Designing a minibinder against an acyl carrier protein

The target is an acyl carrier protein from Actinomycetes bacterium: MTDVESRIRDFIREEILFRRRSVVLTADTELGNGLMDSLGMARLISFLEQEFDIEIEHADLVPANFSTVRDIEALISRKLEAA

The starting binder: MEEVVRRLREMLERNRERVRREGATPLDELLLRAAEEFIRAVEEGEEEALRIVAEGLRERNDEMMLNVGIVFRARRLQ

Folding the sequences together gives this model.
Amino acid sequence: MTDVESRIRDFIREEILFRRRSVVLTADTELGNGLMDSLGMARLISFLEQEFDIEIEHADLVPANFSTVRDIEALISRKLEAA
Amino acid sequence: MEEVVRRLREMLERNRERVRREGATPLDELLLRAAEEFIRAVEEGEEEALRIVAEGLRERNDEMMLNVGIVFRARRLQ
């Protein structure tokens, strides 16, 4: 588990899913399967930009990049390498 | 386009209800305002809002459509 991955999981667990403690959140848990609503996802995107000092562009906002924490971590790594 | 707007408003109401139930923060209030402004932009035919809707329809992903719309509008508000 990478540092980036763990920071993303911690945010989701503590700030988005804080009232759903029975949910098991792993790097491969499907985020769009009713786990988060659109407002929760928007909060996550704001966190990612601020936490990692990146800009998530419209072209990045596709389902494949946000299906799991692992997918998000891969996106973040790509953005950090391009910076 | 009336059908898409109806679906977006239904989704927004479900998000609003959850936030009220769990306790709204100042960030939640900003994002809820951004969501309303995005949906209004779709109703008014704003070009960027329509592009977001078109992409969401192509991907068959109403949740992504709304969350992208929220993020894009929130940047304009702050």
């Amino acid at each position: 588990m990478t540092d980036v991955e763990s920071r993303i999981r911690d945010f989701i667990r503590e700030e988005i899913l804080f009232r759903r403690r029975s949910v098991v959140l792993t790097a491969d848990t499907e985020l769009g399967n009713g786990l988060m609503d659109s407002l929760g996802m928007a909060r996550l995107i704001s966190f990612l930009e601020q936490e990692f000092d990146i800009e998530i562009e419209h072209a990045d906002l596709v389902p494949a990049n946000f299906s799991t924490v692992r997918d998000i971590e891969a996106l973040i790594s790509r953005k950090l390498e391009a910076a | 386009m009336e059908e898409v707007v109806r679906r977006l408003r239904e989704m927004l109401e479900r998000n609003r209800e959850r936030v009220r139930r769990e306790g709204a923060t100042p960030l939640d209030e900003l994002l809820l305002r951004a969501a309303e402004e995005f949906i209004r932009a779709v109703e008014e035919g704003e070009e960027e809002a329509l592009r977001i809707v078109a992409e969401g329809l192509r991907e068959r992903n109403d949740e992504m459509m709304l969350n992208v719309g929220i993020v894009f509008r929130a940047r304009r508000l702050q």

Every structure and binding outcome here is a computed prediction, not an experimental measurement.

Design 1. Problem: Is predicted binding lower or higher with lysine in place of the binder's Glu59? Solution: Lower. Glu59, in helix 3, rests against the target's Pro63, whereas the lysine version cannot be placed reliably. The charge reversal may matter, but that contact does not explain why. The starting binder remains the current lead.

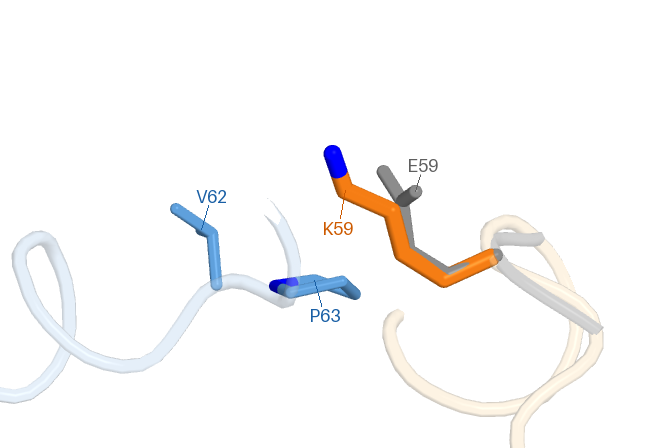
Lysine in place of Glu59, overlaid on the earlier pose near target Val62 and Pro63, with the old side chain gray, the new one orange and target residues blue. Each close-up shows one of several predicted models, with close polar atoms joined by dashes; the discussion ignores those that don't recur across predictions.

Design 2. Problem: Do isoleucine in place of Asn15, phenylalanine in place of Leu66 and lysine in place of Ile70 improve binding? Solution: No, predicted binding is far worse, with no dependable pose. Asn15, in helix 1, hydrogen-bonds to the backbone of target Leu39, which isoleucine's side chain cannot do. In helix 4, Leu66 meets target Ser38, and Ile70 covers Ser38, Leu39 and Ala42, probably too greasy a patch for a charge.

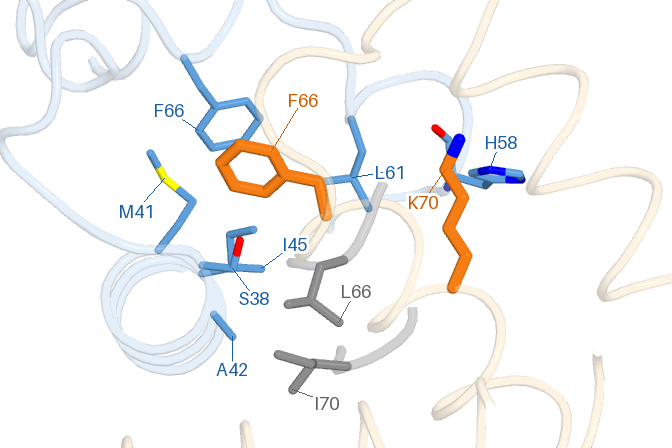
Phenylalanine at 66 and lysine at 70, overlaid near target Ser38, Met41 and Ala42.

Design 3. Problem: Do aspartate in place of Glu55, arginine in place of Glu63 and tyrosine in place of Ile70 strengthen the binder's hold? Solution: No, the predicted hold weakens and the placement becomes uncertain. Glu55 only grazes target Val62, while Glu63 bonds to target Ser38 through its backbone. Tyrosine may overfill Ile70's space, though no mutation is tested alone here.

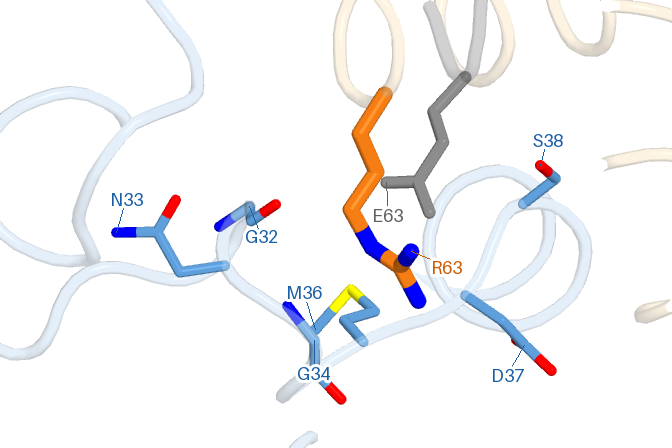
Arginine in place of Glu63, near target Asp37 and Ser38.

Design 4. Problem: Good or bad for binding: tyrosine in place of Leu32, histidine in place of Asn61 and lysine in place of Leu66? Solution: Very bad, by prediction, and no trustworthy pose emerges. Asn61, in a loop, merely brushes target Pro63. The leucines lie against target Leu39 and Ser38 respectively, so disturbed packing is a plausible cause.

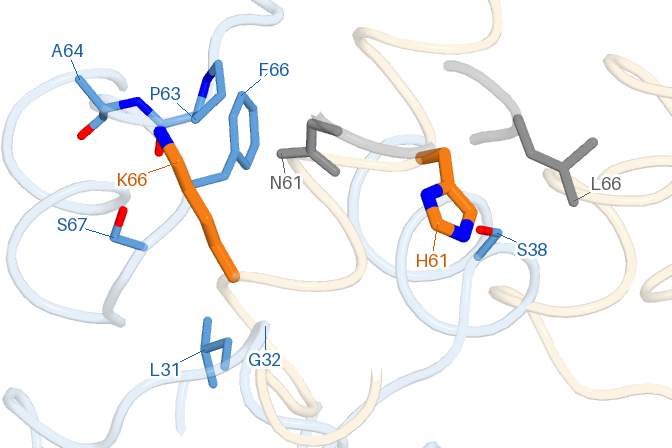
Histidine at 61 and lysine at 66, overlaid near target Ser38 and Pro63.

Design 5. Problem: Is predicted binding lower or higher with methionine in place of both Leu32 and Glu59, and asparagine in place of Arg75? Solution: Lower, with the pose unresolved. Arg75, in helix 4, forms a salt bridge with target Glu49 and hydrogen-bonds to the backbone of target Ile56. Short, neutral asparagine is unlikely to replace it, although either methionine may also cost something.

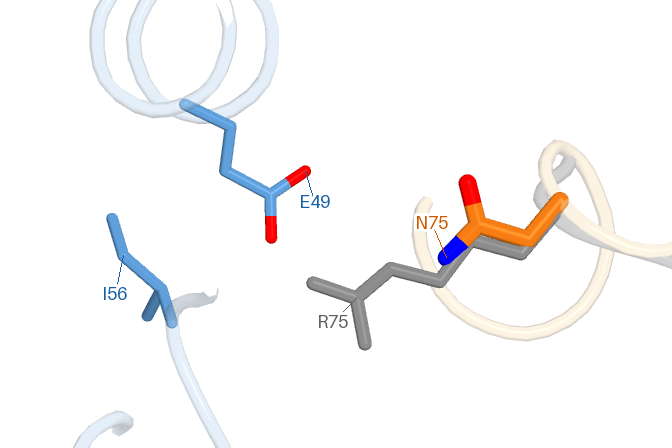
Asparagine in place of Arg75, overlaid near target Glu49 and Ile56.

Design 6. Problem: Does glutamine in place of Glu55 make a better binder? Solution: No, predicted binding stays about the same. This helix 3 position loses its faint touch on target Val62, while the binder's Met64 picks up target Phe66. The charge seems dispensable, and the current lead stands.

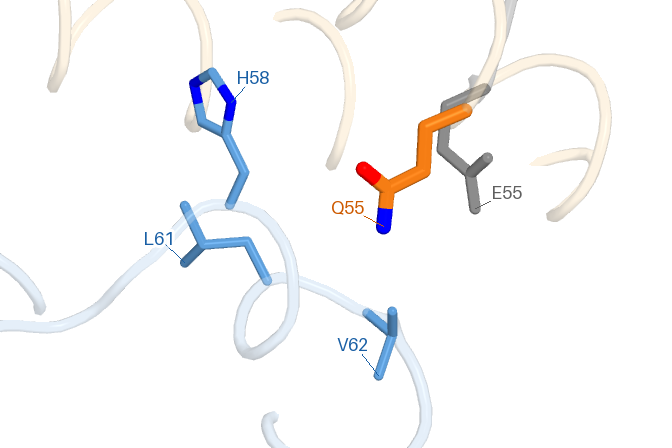
Glutamine in place of Glu55, near target His58, Leu61 and Val62.

Design 7. Problem: Do methionine in place of Asp28, tryptophan in place of Leu31 and asparagine in place of Leu66 tighten the hold? Solution: No, it is expected to loosen, and the docking is uncertain. In helix 2, Asp28 pairs with target Arg43, and Leu31 nestles against target Leu39, Ala42 and Arg43. Methionine cannot form that salt bridge, tryptophan may be too bulky, and asparagine offers target Ser38 less packing surface.

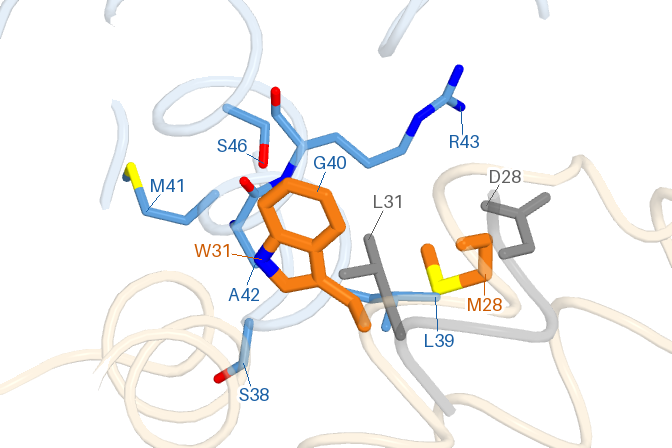
Methionine at 28 and tryptophan at 31, overlaid near target Leu39, Ala42 and Arg43.

Design 8. Problem: Good or bad for binding: leucine in place of Asn67? Solution: Very good, with a large predicted gain. In helix 4, asparagine touches target Ser38 and Met41, whereas leucine reaches Met41, Ala42 and Ile45. That nonpolar patch probably prefers hydrocarbon to an amide that must shed water. Elsewhere, the binder's Val19 gains target Leu39, Val71 trades target Ala42 for Leu61, and Glu59 leaves target Pro63. This becomes the current lead.

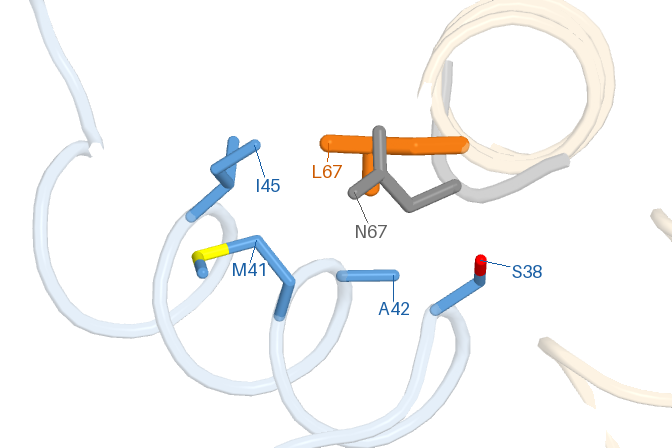
Leucine in place of Asn67, near target Ser38, Met41, Ala42 and Ile45.

Design 9. Problem: Is predicted binding lower or higher with methionine in place of Thr25? Solution: Lower. This loop threonine skims target Arg43, while methionine leans on both Arg43 and Phe18. The binder's Val19 loses target Leu39, however, so the added contact may come at the expense of fit elsewhere.

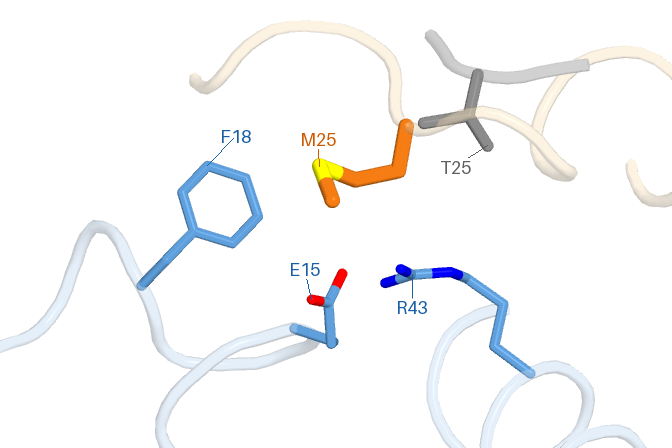
Methionine in place of Thr25, near target Phe18 and Arg43.

Design 10. Problem: Do glutamate in place of Arg18, glutamine in place of Leu27 and alanine in place of Leu67 improve binding? Solution: No, it is predicted to worsen. In helix 1, Arg18's salt bridge to target Asp37 gives way to neighbouring negative charges. Position 27 exchanges packing on target Arg43 for a light touch on Ser46, and alanine falls back to target Ser38 and Met41. Repulsion and lost packing may both contribute.

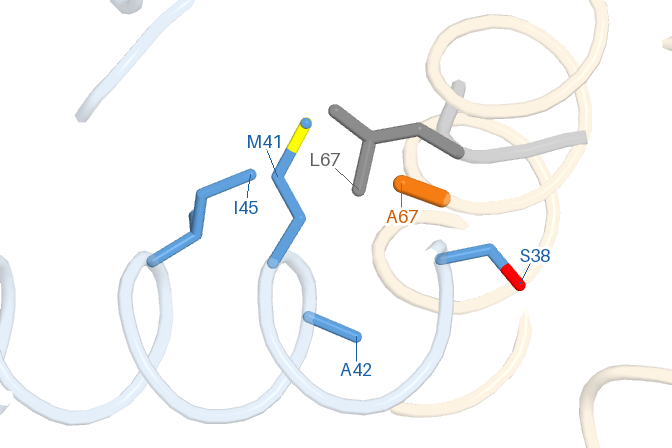
Alanine in place of Leu67, near target Ser38, Met41, Ala42 and Ile45.

Design 11. Problem: Do arginine in place of Leu27, glycine in place of Ala34 and phenylalanine in place of Arg73 strengthen the hold? Solution: Yes, predicted binding strengthens. In helix 2, Leu27 lies against target Arg43, whereas arginine hydrogen-bonds to target Ser46. The binder's Ile70 also gains contact with target Leu39. Positions 34 and 73 have no lasting target contact before or after, but could act through the fold, so the new bond cannot take sole credit. All three mutations enter the current lead.

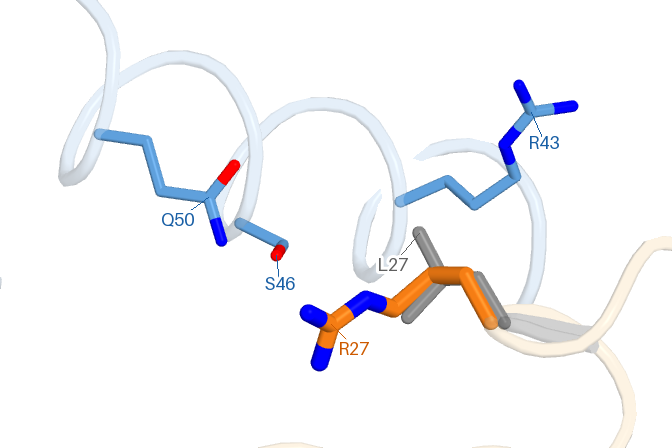
Arginine in place of Leu27, near target Arg43, Ser46 and Gln50.

Design 12. Problem: Good or bad for binding: asparagine in place of Glu63? Solution: Neither, according to the prediction. In the current lead, this helix 4 residue bonds to target Ser38 through both backbone and side chain. Asparagine keeps only the backbone bond, suggesting the other adds little. The mutation is not kept.

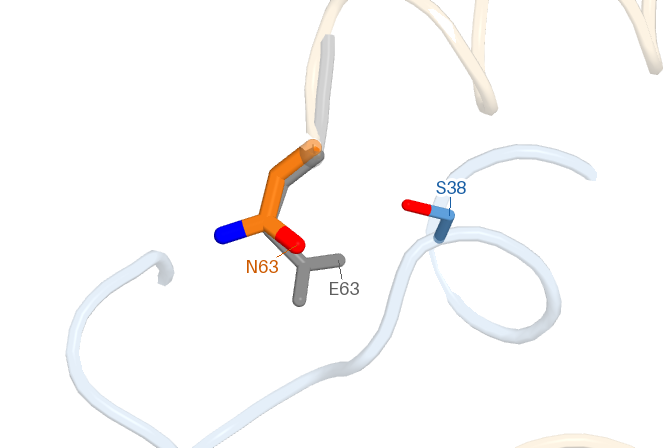
Asparagine in place of Glu63, beside target Ser38.

Design 13. Problem: Is predicted binding lower or higher with glutamate in place of Leu32, methionine in place of Phe72 and tryptophan in place of Arg75? Solution: Much lower. Glutamate abandons target Leu39, and tryptophan swaps the bonds to target Glu49 and Ile56 for packing on Leu61. Methionine still meets target His58 and Leu61, as Phe72 does. The binder shifts and its Asn15 loses target Asp37 and Leu39, probably because two anchors go at once.

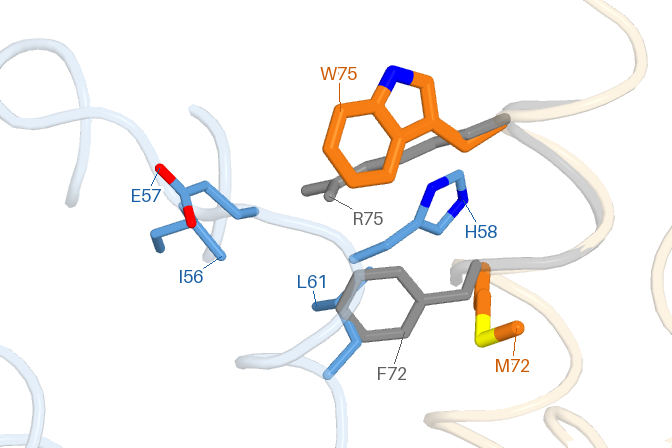
Methionine at 72 and tryptophan at 75 near target Ile56, His58 and Leu61, with the old binder overlaid on the new pose.

Design 14. Problem: Do lysine in place of both Arg9 and Val68, and alanine in place of Leu67, make a better binder? Solution: No, predicted binding drops. Position 9 stays clear of the target. Lys68 adds a hydrogen bond to the backbone of target Leu61 but gives up valine's contact with His58. Alanine again loses target Ala42 and Ile45, and the binder's Asn15 again loses its bond to target Leu39. The parallel with design 10 suggests that 67 needs bulk.

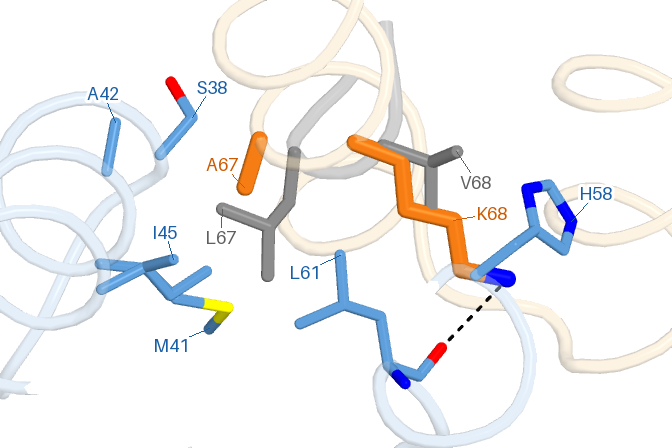
Alanine at 67 and lysine at 68, near target Met41, Ile45, His58 and Leu61.

Design 15. Problem: Do tyrosine in place of Arg18, histidine in place of Val71 and lysine in place of Arg75 firm up the hold? Solution: No, the modelled hold weakens. Tyrosine forfeits the salt bridge to target Asp37 for glancing contacts. Histidine gives up valine's packing on target Ala42 and Ile45 and bonds to the backbone of target Ile56. Lysine loses arginine's bond to that backbone but still pairs with target Glu49. Any of these exchanges could be responsible.

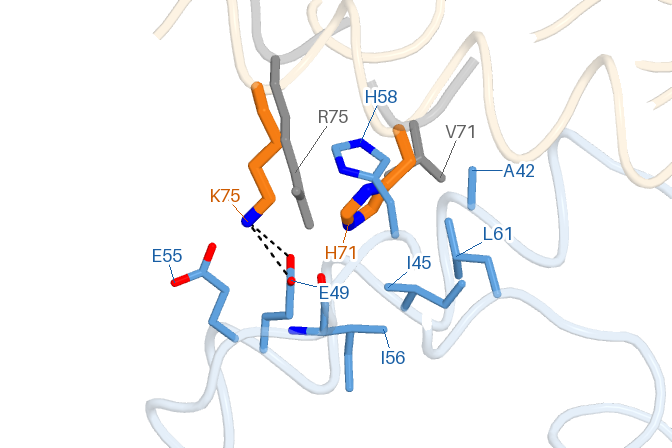
Histidine at 71 and lysine at 75, near target Ile45, Glu49, Ile56 and Leu61.

Design 16. Problem: Good or bad for binding: phenylalanine in place of Leu32? Solution: Bad, the prediction says. Both side chains meet target Leu39, but with phenylalanine the binder's Val19 loses that residue while Asp28 gains it. The larger ring may disturb the fit, so being hydrophobic seems insufficient here.

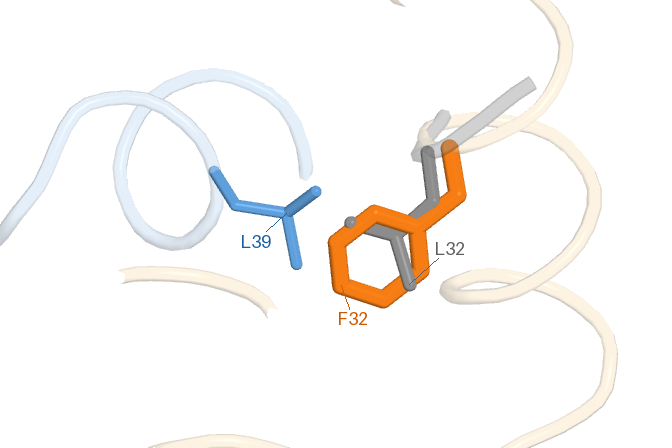
Phenylalanine in place of Leu32, beside target Leu39.

Design 11 is the best overall. It carries Arg27, Gly34, Leu67 and Phe73, has a confidently modelled interface, and is predicted to bind far better than the starting binder.

Its sequence: MEEVVRRLREMLERNRERVRREGATPRDELLLRGAEEFIRAVEEGEEEALRIVAEGLRERNDEMMLLVGIVFFARRLQ

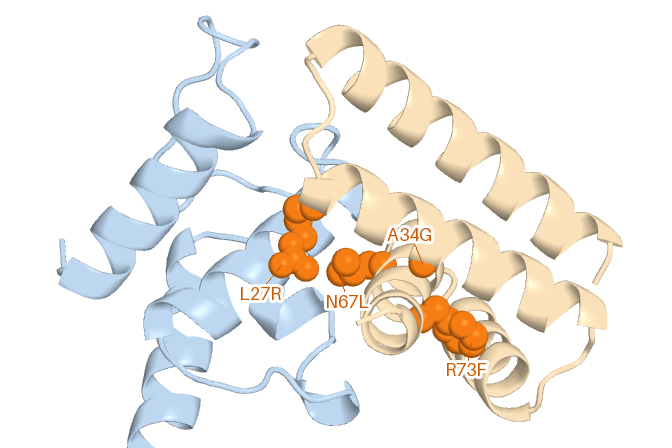
The final complex, with the target pale blue, the binder pale orange and side chains that differ from the start as orange spheres.

What does this target want from a binder? The predictions favor aliphatic side chains over its nonpolar patch. The clearest case is leucine at binder position 67, against target Met41, Ala42 and Ile45. The binder's Val19, Leu31, Leu32 and Ile70 surround target Leu39, while Val68, Val71 and Phe72 cover target Leu61.

Around this core, the predictions favor matched polar partners, though the evidence comes from combined mutations. Binder Arg18 pairs with target Asp37, Asp28 with Arg43, and Arg75 with Glu49 and the Ile56 backbone. Binder Asn15 bonds to the target's Leu39 backbone, and Arg27 to Ser46.

Binder positions 55 and 63 tolerate glutamine and asparagine respectively. The predictions argue against phenylalanine at 32, methionine at 25 and lysine at 59 and, less directly, against shrinking 67, putting charges in the core or placing an acid beside target Asp37.